Engineer: The site on this bacterial AraC family transcriptional regulator mixes aromatic and aliphatic side chains with polar and charged ones. How does a 76-residue minibinder cover the greasy parts without stranding a charge?

The target is: MRIEEIARKSGMSVSGFHHHFKAVTAMSPLQFQKQLRLQEARRLMLSERLDAASAGFRVGYNDASHFNREYKRHFGLPPLRDVERLWENADRVV

The starting binder is: MPFSNFLTLAELASEFRQNPESFKEAYVEYRKARARERGEEPPPEEDIRKNIENDPEAQSFYRGLLAIAILAQAEQ

Computed backbone of the complex, before any changes:
Amino acid sequence: MRIEEIARKSGMSVSGFHHHFKAVTAMSPLQFQKQLRLQEARRLMLSERLDAASAGFRVGYNDASHFNREYKRHFGLPPLRDVERLWENADRVV
Amino acid sequence: MPFSNFLTLAELASEFRQNPESFKEAYVEYRKARARERGEEPPPEEDIRKNIENDPEAQSFYRGLLAIAILAQAEQ
Repeated sequence: MRIEEIARKSGMSVSGFHHHFKAVTAMSPLQFQKQLRLQEARRLMLSERLDAASAGFRVGYNDASHFNREYKRHFGLPPLRDVERLWENADRVV
Repeated sequence: MPFSNFLTLAELASEFRQNPESFKEAYVEYRKARARERGEEPPPEEDIRKNIENDPEAQSFYRGLLAIAILAQAEQ
């Protein structure tokens, strides 16, 4: 959905939408959208045991290399390494 | 940059869309989170609630929360 459509549904001008969105989130709508997708992909891999390509596809990526790059930029590790690390630490329950 | 607000804001926005009565609680949580990020003490929760209808920042937050809710819905 384009930003203009989202702004219209919210009853704001495009500039008003960006202003209030950034005032609250400290990020652009596009940055926020990417983080929603990456957080859901991580959840799918950890909770539903999807592989990285499947998780990336599920959340809207159609290029595994693009997904891996964006994931690493956000979480600090590629998807497989992040999941392996977290699974190796699974016994850290209190 | 810590994104403790990101997932919380997405959840508050979803809850607000389903139940607009949750707005006051969402604003209180936002004020607390913002104060922590700035290294400030938030006002007492009761003072935030008492003044919310006359607080221009609460009105700006309402519009931002609505914007987040619509964006998050469009991703589903």

Analyst: It begins by laying helices 1 and 4 against that surface. Every structure and binding outcome here is a computed prediction, not a measurement. Mutations are always in the binder, and each step is compared with the baseline, the best design so far.

Engineer: Does p.Met1Phe/p.Phe61Ile/p.Ala67Leu/p.Glu75Gln give the target a stronger partner than the start?

Analyst: No, a far weaker one is predicted, with no reliable pose. Originally, binder Phe61 touches target Val24, Ala67 meets target Phe17, and Glu75 forms a salt bridge with target Arg37 and a hydrogen bond with Gln33. Glutamine cannot keep the charge pairing, but the blame could lie elsewhere.

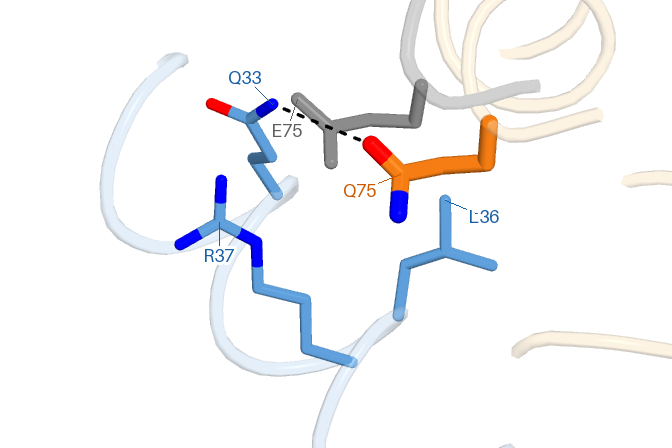
The p.Glu75Gln site near target Gln33, Leu36 and Arg37, with the old side chain gray, the new one orange and target residues blue. Each close-up shows one of several predicted models, with close polar atoms joined by dashes; a bond that most other predictions lack is treated as absent in the text.

Engineer: I need something at least as good as the baseline. Does p.Asn5Pro/p.Glu75Ala clear that bar?

Analyst: No, it is predicted to fall short. Ala75 gives up the salt bridge and hydrogen bond, merely grazing target Gln33 and Leu36. Binder position 5 makes no lasting contact either way, though proline could affect the backbone.

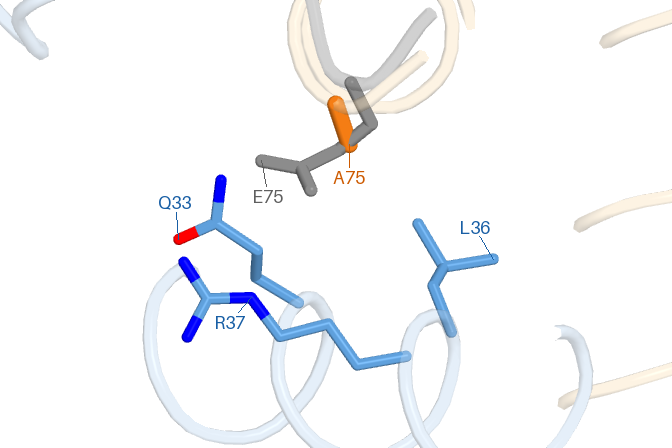
The p.Glu75Ala site with target Gln33, Leu36 and Arg37.

Engineer: Is p.Gly64Asp/p.Ala67Val/p.Ile68Val/p.Ala74Thr an improvement?

Analyst: No, a large predicted regression, without a trustworthy pose. Binder Ile68 normally rests on target Phe21, Thr25 and Phe32. Shortening it may loosen that packing, while Asp64 brings a charge near target Val24.

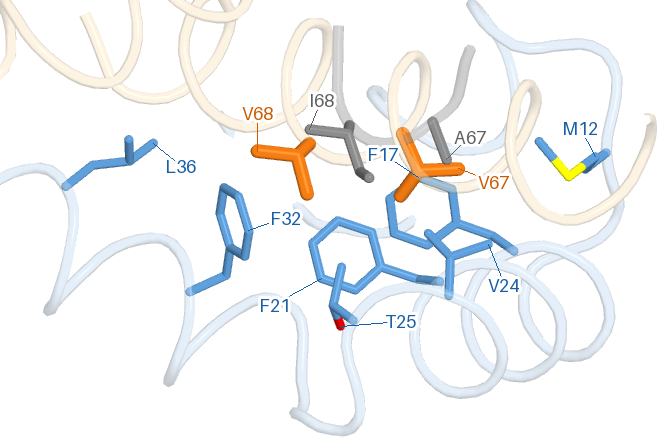
Mutations p.Ile68Val/p.Ala67Val, overlaid on the earlier pose, near target Phe17, Phe21, Thr25 and Phe32.

Engineer: Could you check whether p.Ile70Glu alone makes a stronger partner?

Analyst: It makes a far weaker one in the model, with no dependable placement. Binder Ile70 covers target Ile6, Lys9 and Ser10, and this design apparently cannot spare that hydrophobic contact.

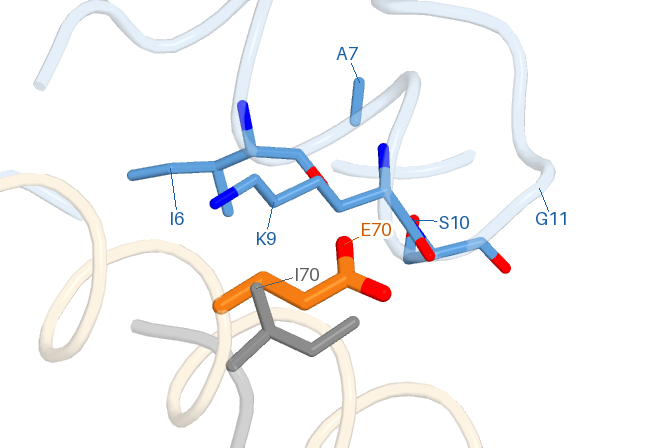
Mutation p.Ile70Glu, overlaid on the earlier pose, near target Ile6, Lys9 and Ser10.

Engineer: Does p.Phe3His/p.Leu71Ala at least match the baseline?

Analyst: No, it falls far short in the prediction, and its pose is uncertain. Binder Phe3 only brushes target Met27, whereas Leu71 nestles against target Phe21, Pro29 and Phe32. Trimming that leucine is the likelier cause.

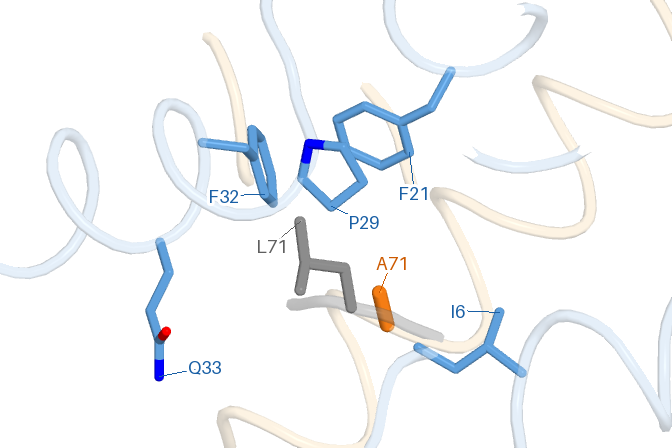
The p.Leu71Ala site with target Phe21, Pro29 and Phe32.

Engineer: Does p.Gly64Ile/p.Ile70Glu/p.Gln73Arg/p.Glu75Ala improve binding?

Analyst: Yes, a predicted improvement, and it becomes the baseline. Where glycine hardly reached the target, Ile64 contacts Met12, Phe17, His20, Phe21 and Val24. Binder Glu70 forms a salt bridge with target Lys9, Ala75 meets target Leu36, and Arg73 has no steady partner. Since p.Ile70Glu and p.Glu75Ala appeared in weaker designs, I infer that filling the hydrophobic space at 64 compensates, though it is not isolated.

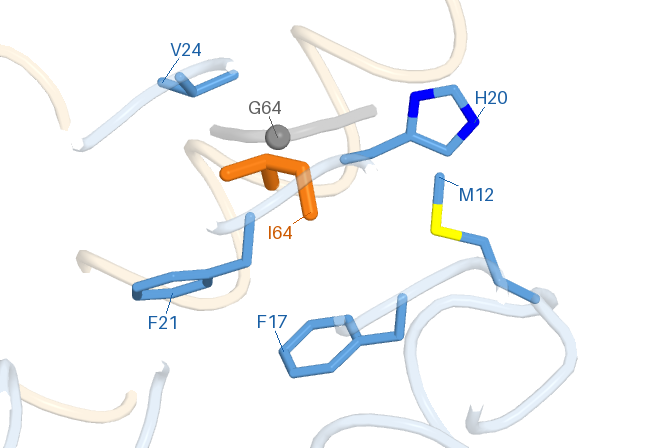
The p.Gly64Ile site with target Met12, Phe17, His20, Phe21 and Val24.

Engineer: Is p.Ser60Ala/p.Arg63Leu/p.Glu70Gln/p.Gln76Tyr a stronger partner than that?

Analyst: No, it is modelled as far weaker, with no convincing pose. The baseline has Ser60 against target His20, and Arg63 against target Ser10 and Met12. Both change, and Gln70 lacks the charge to pair with target Lys9, so no single cause emerges.

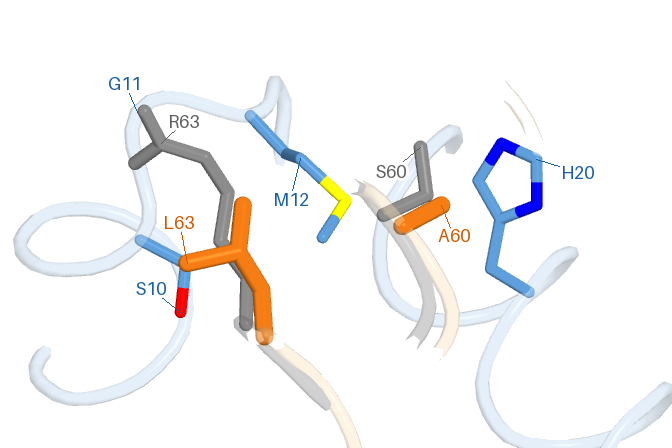
The p.Arg63Leu/p.Ser60Ala sites with target Ser10, Met12 and His20.

Engineer: Does p.Ser60Tyr clear the bar?

Analyst: Yes, it is predicted to surpass the baseline, and replaces it. Tyrosine keeps serine's contact with target His20 and also reaches Met12. This lone mutation earns the credit, probably because a broad ring packs well against both imidazole and methionine.

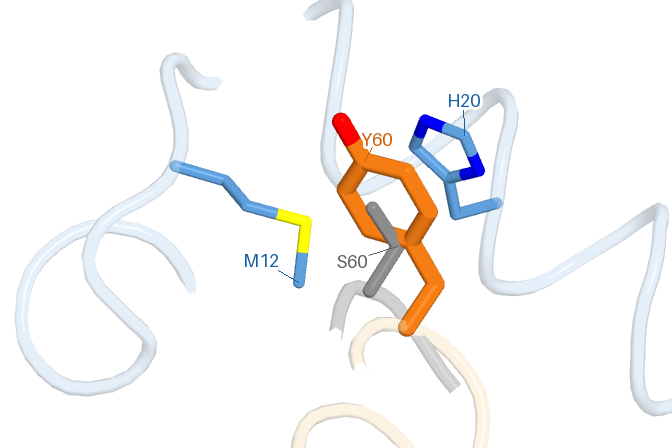
The p.Ser60Tyr site with target Met12 and His20.

Engineer: Does p.Phe6Ile/p.Ile68Phe represent an improvement?

Analyst: No, a large computed regression, with the pose unresolved. Binder Phe6 and Ile68 both lean on target Phe32 in the baseline. The swap stays hydrophobic, which suggests that shape matters here too.

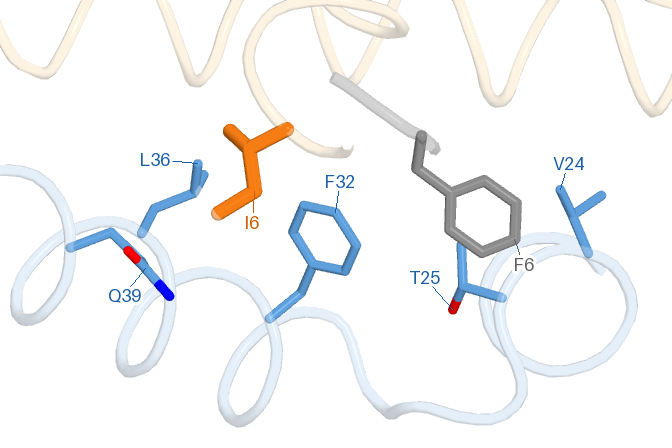
Mutation p.Phe6Ile, overlaid on the earlier pose, near target Phe32, Leu36 and Gln39.

Engineer: Would p.Phe6Ala/p.Tyr30Val/p.Phe61Val/p.Ile64Asn give a stronger partner?

Analyst: No, a far weaker one is expected, and it sits differently. Binder Ala6 loses target Phe32, and polar Asn64 retains only target Met12 and Phe17. Val61 moves onto the target's His20 and Phe21, and Val30 shifts from target Val24 to Thr25 and Ala26. The rearrangement apparently cannot replace the larger hydrophobic side chains.

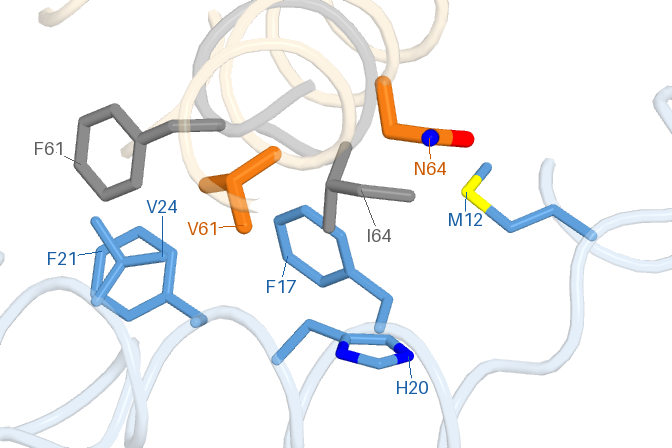
Mutations p.Ile64Asn/p.Phe61Val, with the old binder overlaid on the new pose, near target Phe17, His20, Phe21 and Val24.

Engineer: Is p.Phe61Leu/p.Ile68Ala/p.Glu70Asp/p.Ala74Val at least as good as the baseline?

Analyst: No, it is predicted to fall far short, lacking a credible pose. Ala68 probably leaves a gap beside target Phe21 and Phe32, and the shorter Asp70 may struggle to reach target Lys9.

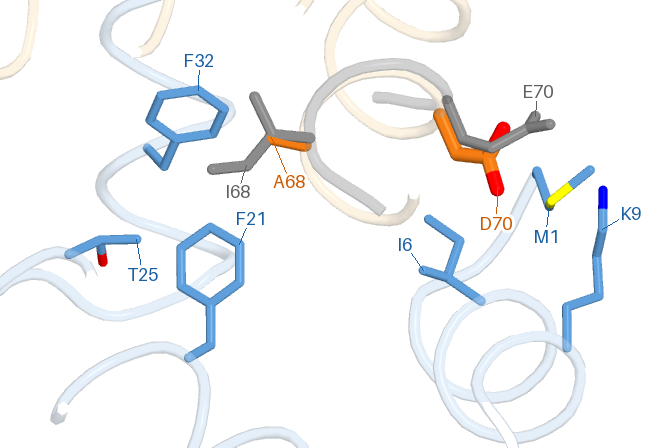
The p.Ile68Ala/p.Glu70Asp sites with target Lys9, Phe21, Thr25 and Phe32.

Engineer: Is binding improved by p.Phe3Arg/p.Tyr60Asp?

Analyst: No, the model shows a regression. Binder Arg3 gains contact with target Gln39 but approaches the like charge of Arg42. Asp60 hydrogen-bonds to target His20 yet loses Met12. Repulsion and lost packing may both contribute.

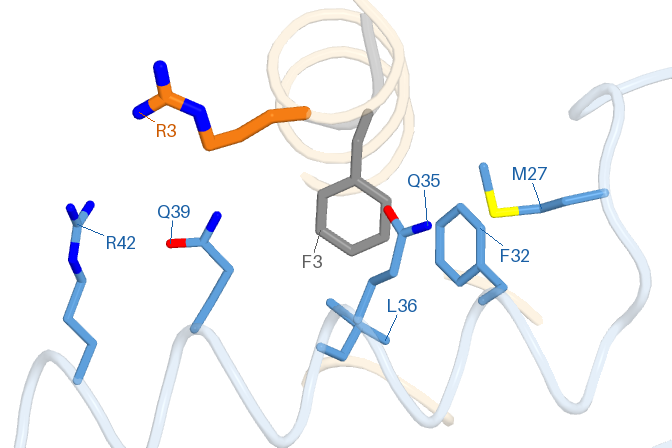
The p.Phe3Arg site with target Gln35, Gln39 and Arg42.

Engineer: Does p.Leu7Lys/p.Arg63Leu make a stronger partner?

Analyst: No, a weaker one, as predicted. Binder position 7 has no stable contact before or after. Leu63 keeps target Met12 and adds Ser10, but binder Glu70 loses its salt bridge to target Lys9, which may outweigh that addition.

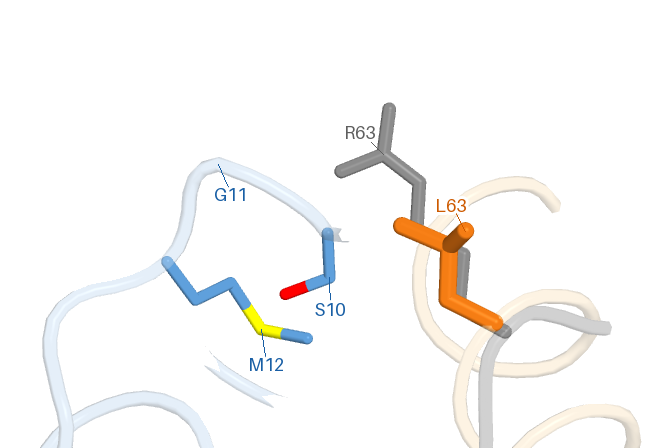
The p.Arg63Leu site with target Ser10, Gly11 and Met12.

Engineer: Does p.Tyr30Leu/p.Glu70Arg meet the baseline's standard?

Analyst: No, it is computed to fall short. Binder Leu30 loses tyrosine's contact with target Val24, and Arg70 lies against target Lys9 with no salt bridge. New packing around target Phe32, Leu36 and Arg37 seemingly does not make up for that.

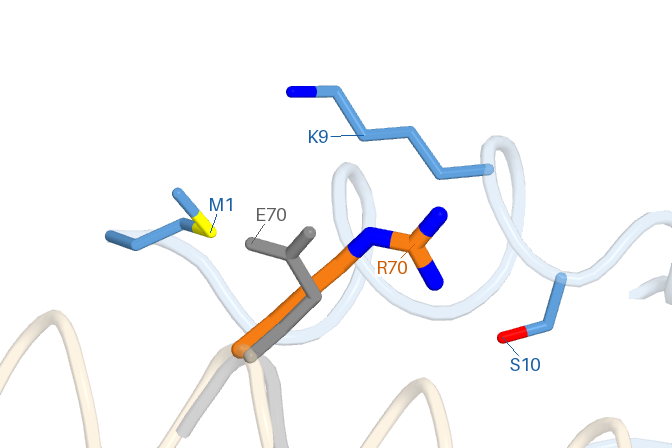
The p.Glu70Arg site with target Met1, Lys9 and Ser10.

Engineer: Is p.Ala10Val/p.Lys32Arg an improvement?

Analyst: Yes, a predicted improvement, and both mutations carry forward. Binder Val10 reaches target Phe32 and Leu36, where alanine had no steady contact, and binder Ala72 also settles against that leucine. Binder position 32 stays out of contact, so valine's extra hydrophobic bulk is the likelier explanation.

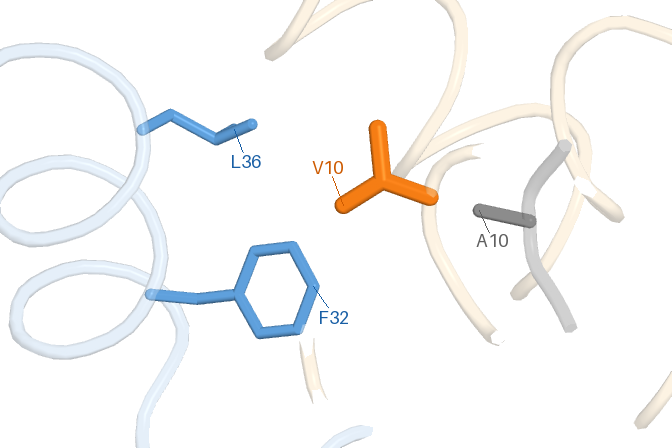
Mutation p.Ala10Val, with the old binder overlaid on the new pose, near target Phe32 and Leu36.

Engineer: Does the target get a stronger partner in p.Ile64Leu/p.Gln76Val?

Analyst: No, a far weaker one in the prediction. Leu64 keeps most of isoleucine's contacts but loses target Met12. Val76 scarcely reaches target Glu40, where glutamine packed, and binder Phe6 loses target Gln39. These modest changes do not fully explain so large a drop.

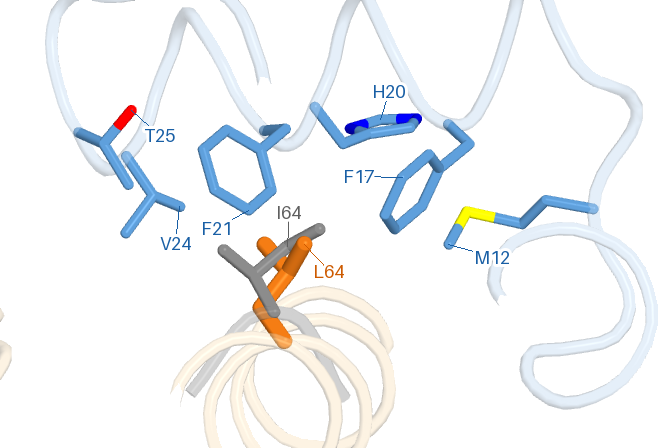
The p.Ile64Leu site with target Met12, Phe17, His20, Phe21 and Val24.

Engineer: Does p.Arg63Leu/p.Leu71Ile clear the bar?

Analyst: No, it is modelled as falling far short. Leu63 trades target Met12 for Ser10, and Ile71 trades target Ile6 for Ile3 and Pro29. Binder Ala72 and Ala75 both lose target Leu36, suggesting that helix 4 sits less snugly.

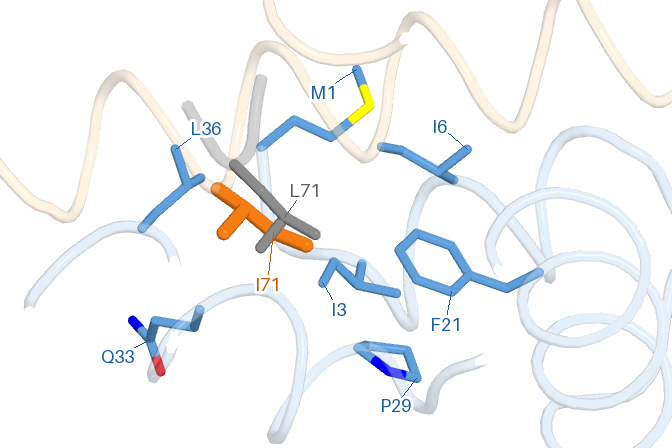
The p.Leu71Ile site with target Ile3, Ile6, Phe21, Pro29 and Gln33.

Engineer: Which design comes out best overall?

Analyst: The one carrying p.Ala10Val/p.Lys32Arg/p.Ser60Tyr/p.Gly64Ile/p.Ile70Glu/p.Gln73Arg/p.Glu75Ala. Its predicted binding is far better than the start's, and its modelled interface is confident.

Its sequence is: MPFSNFLTLVELASEFRQNPESFKEAYVEYRRARARERGEEPPPEEDIRKNIENDPEAQYFYRILLAIAELARAAQ

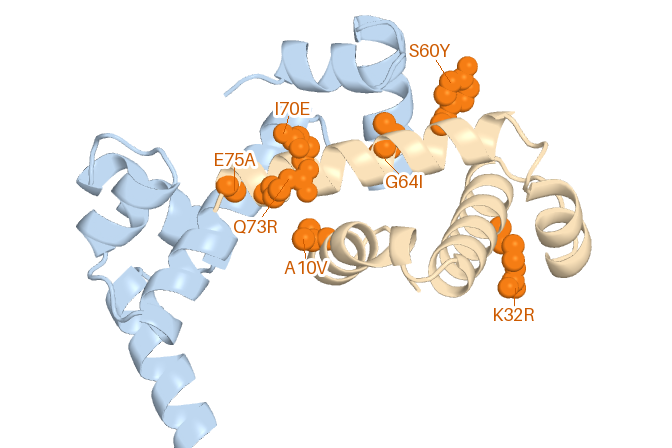
The whole final complex, with the target pale blue, the binder pale orange and side chains that differ from the start as orange spheres.

Engineer: So what does this target want from a binder?

Analyst: The predictions favor closely fitted hydrophobic packing. On binder helix 4, that means Tyr60 against target Met12 and His20, Phe61 on Val24, and Ile64, Ile68 and Leu71 around target Phe21, with small Ala67 beside Phe17. On helix 1, Phe6 and Val10 cover target Phe32 and Leu36.

Binder position 70 depends on context: glutamate is disfavored alone but tolerated in designs with Ile64. It ends up against target Ile6, so its salt bridge to Lys9 is not a constant feature.

The predictions disfavor shrinking or reshaping binder residues 6, 61, 68 and 71, making 64 polar, replacing Arg63 with leucine, and placing positive charge near target Lys9 or Arg42. Those warnings come from combined mutations, so each is less certain than the predicted gain from Tyr60.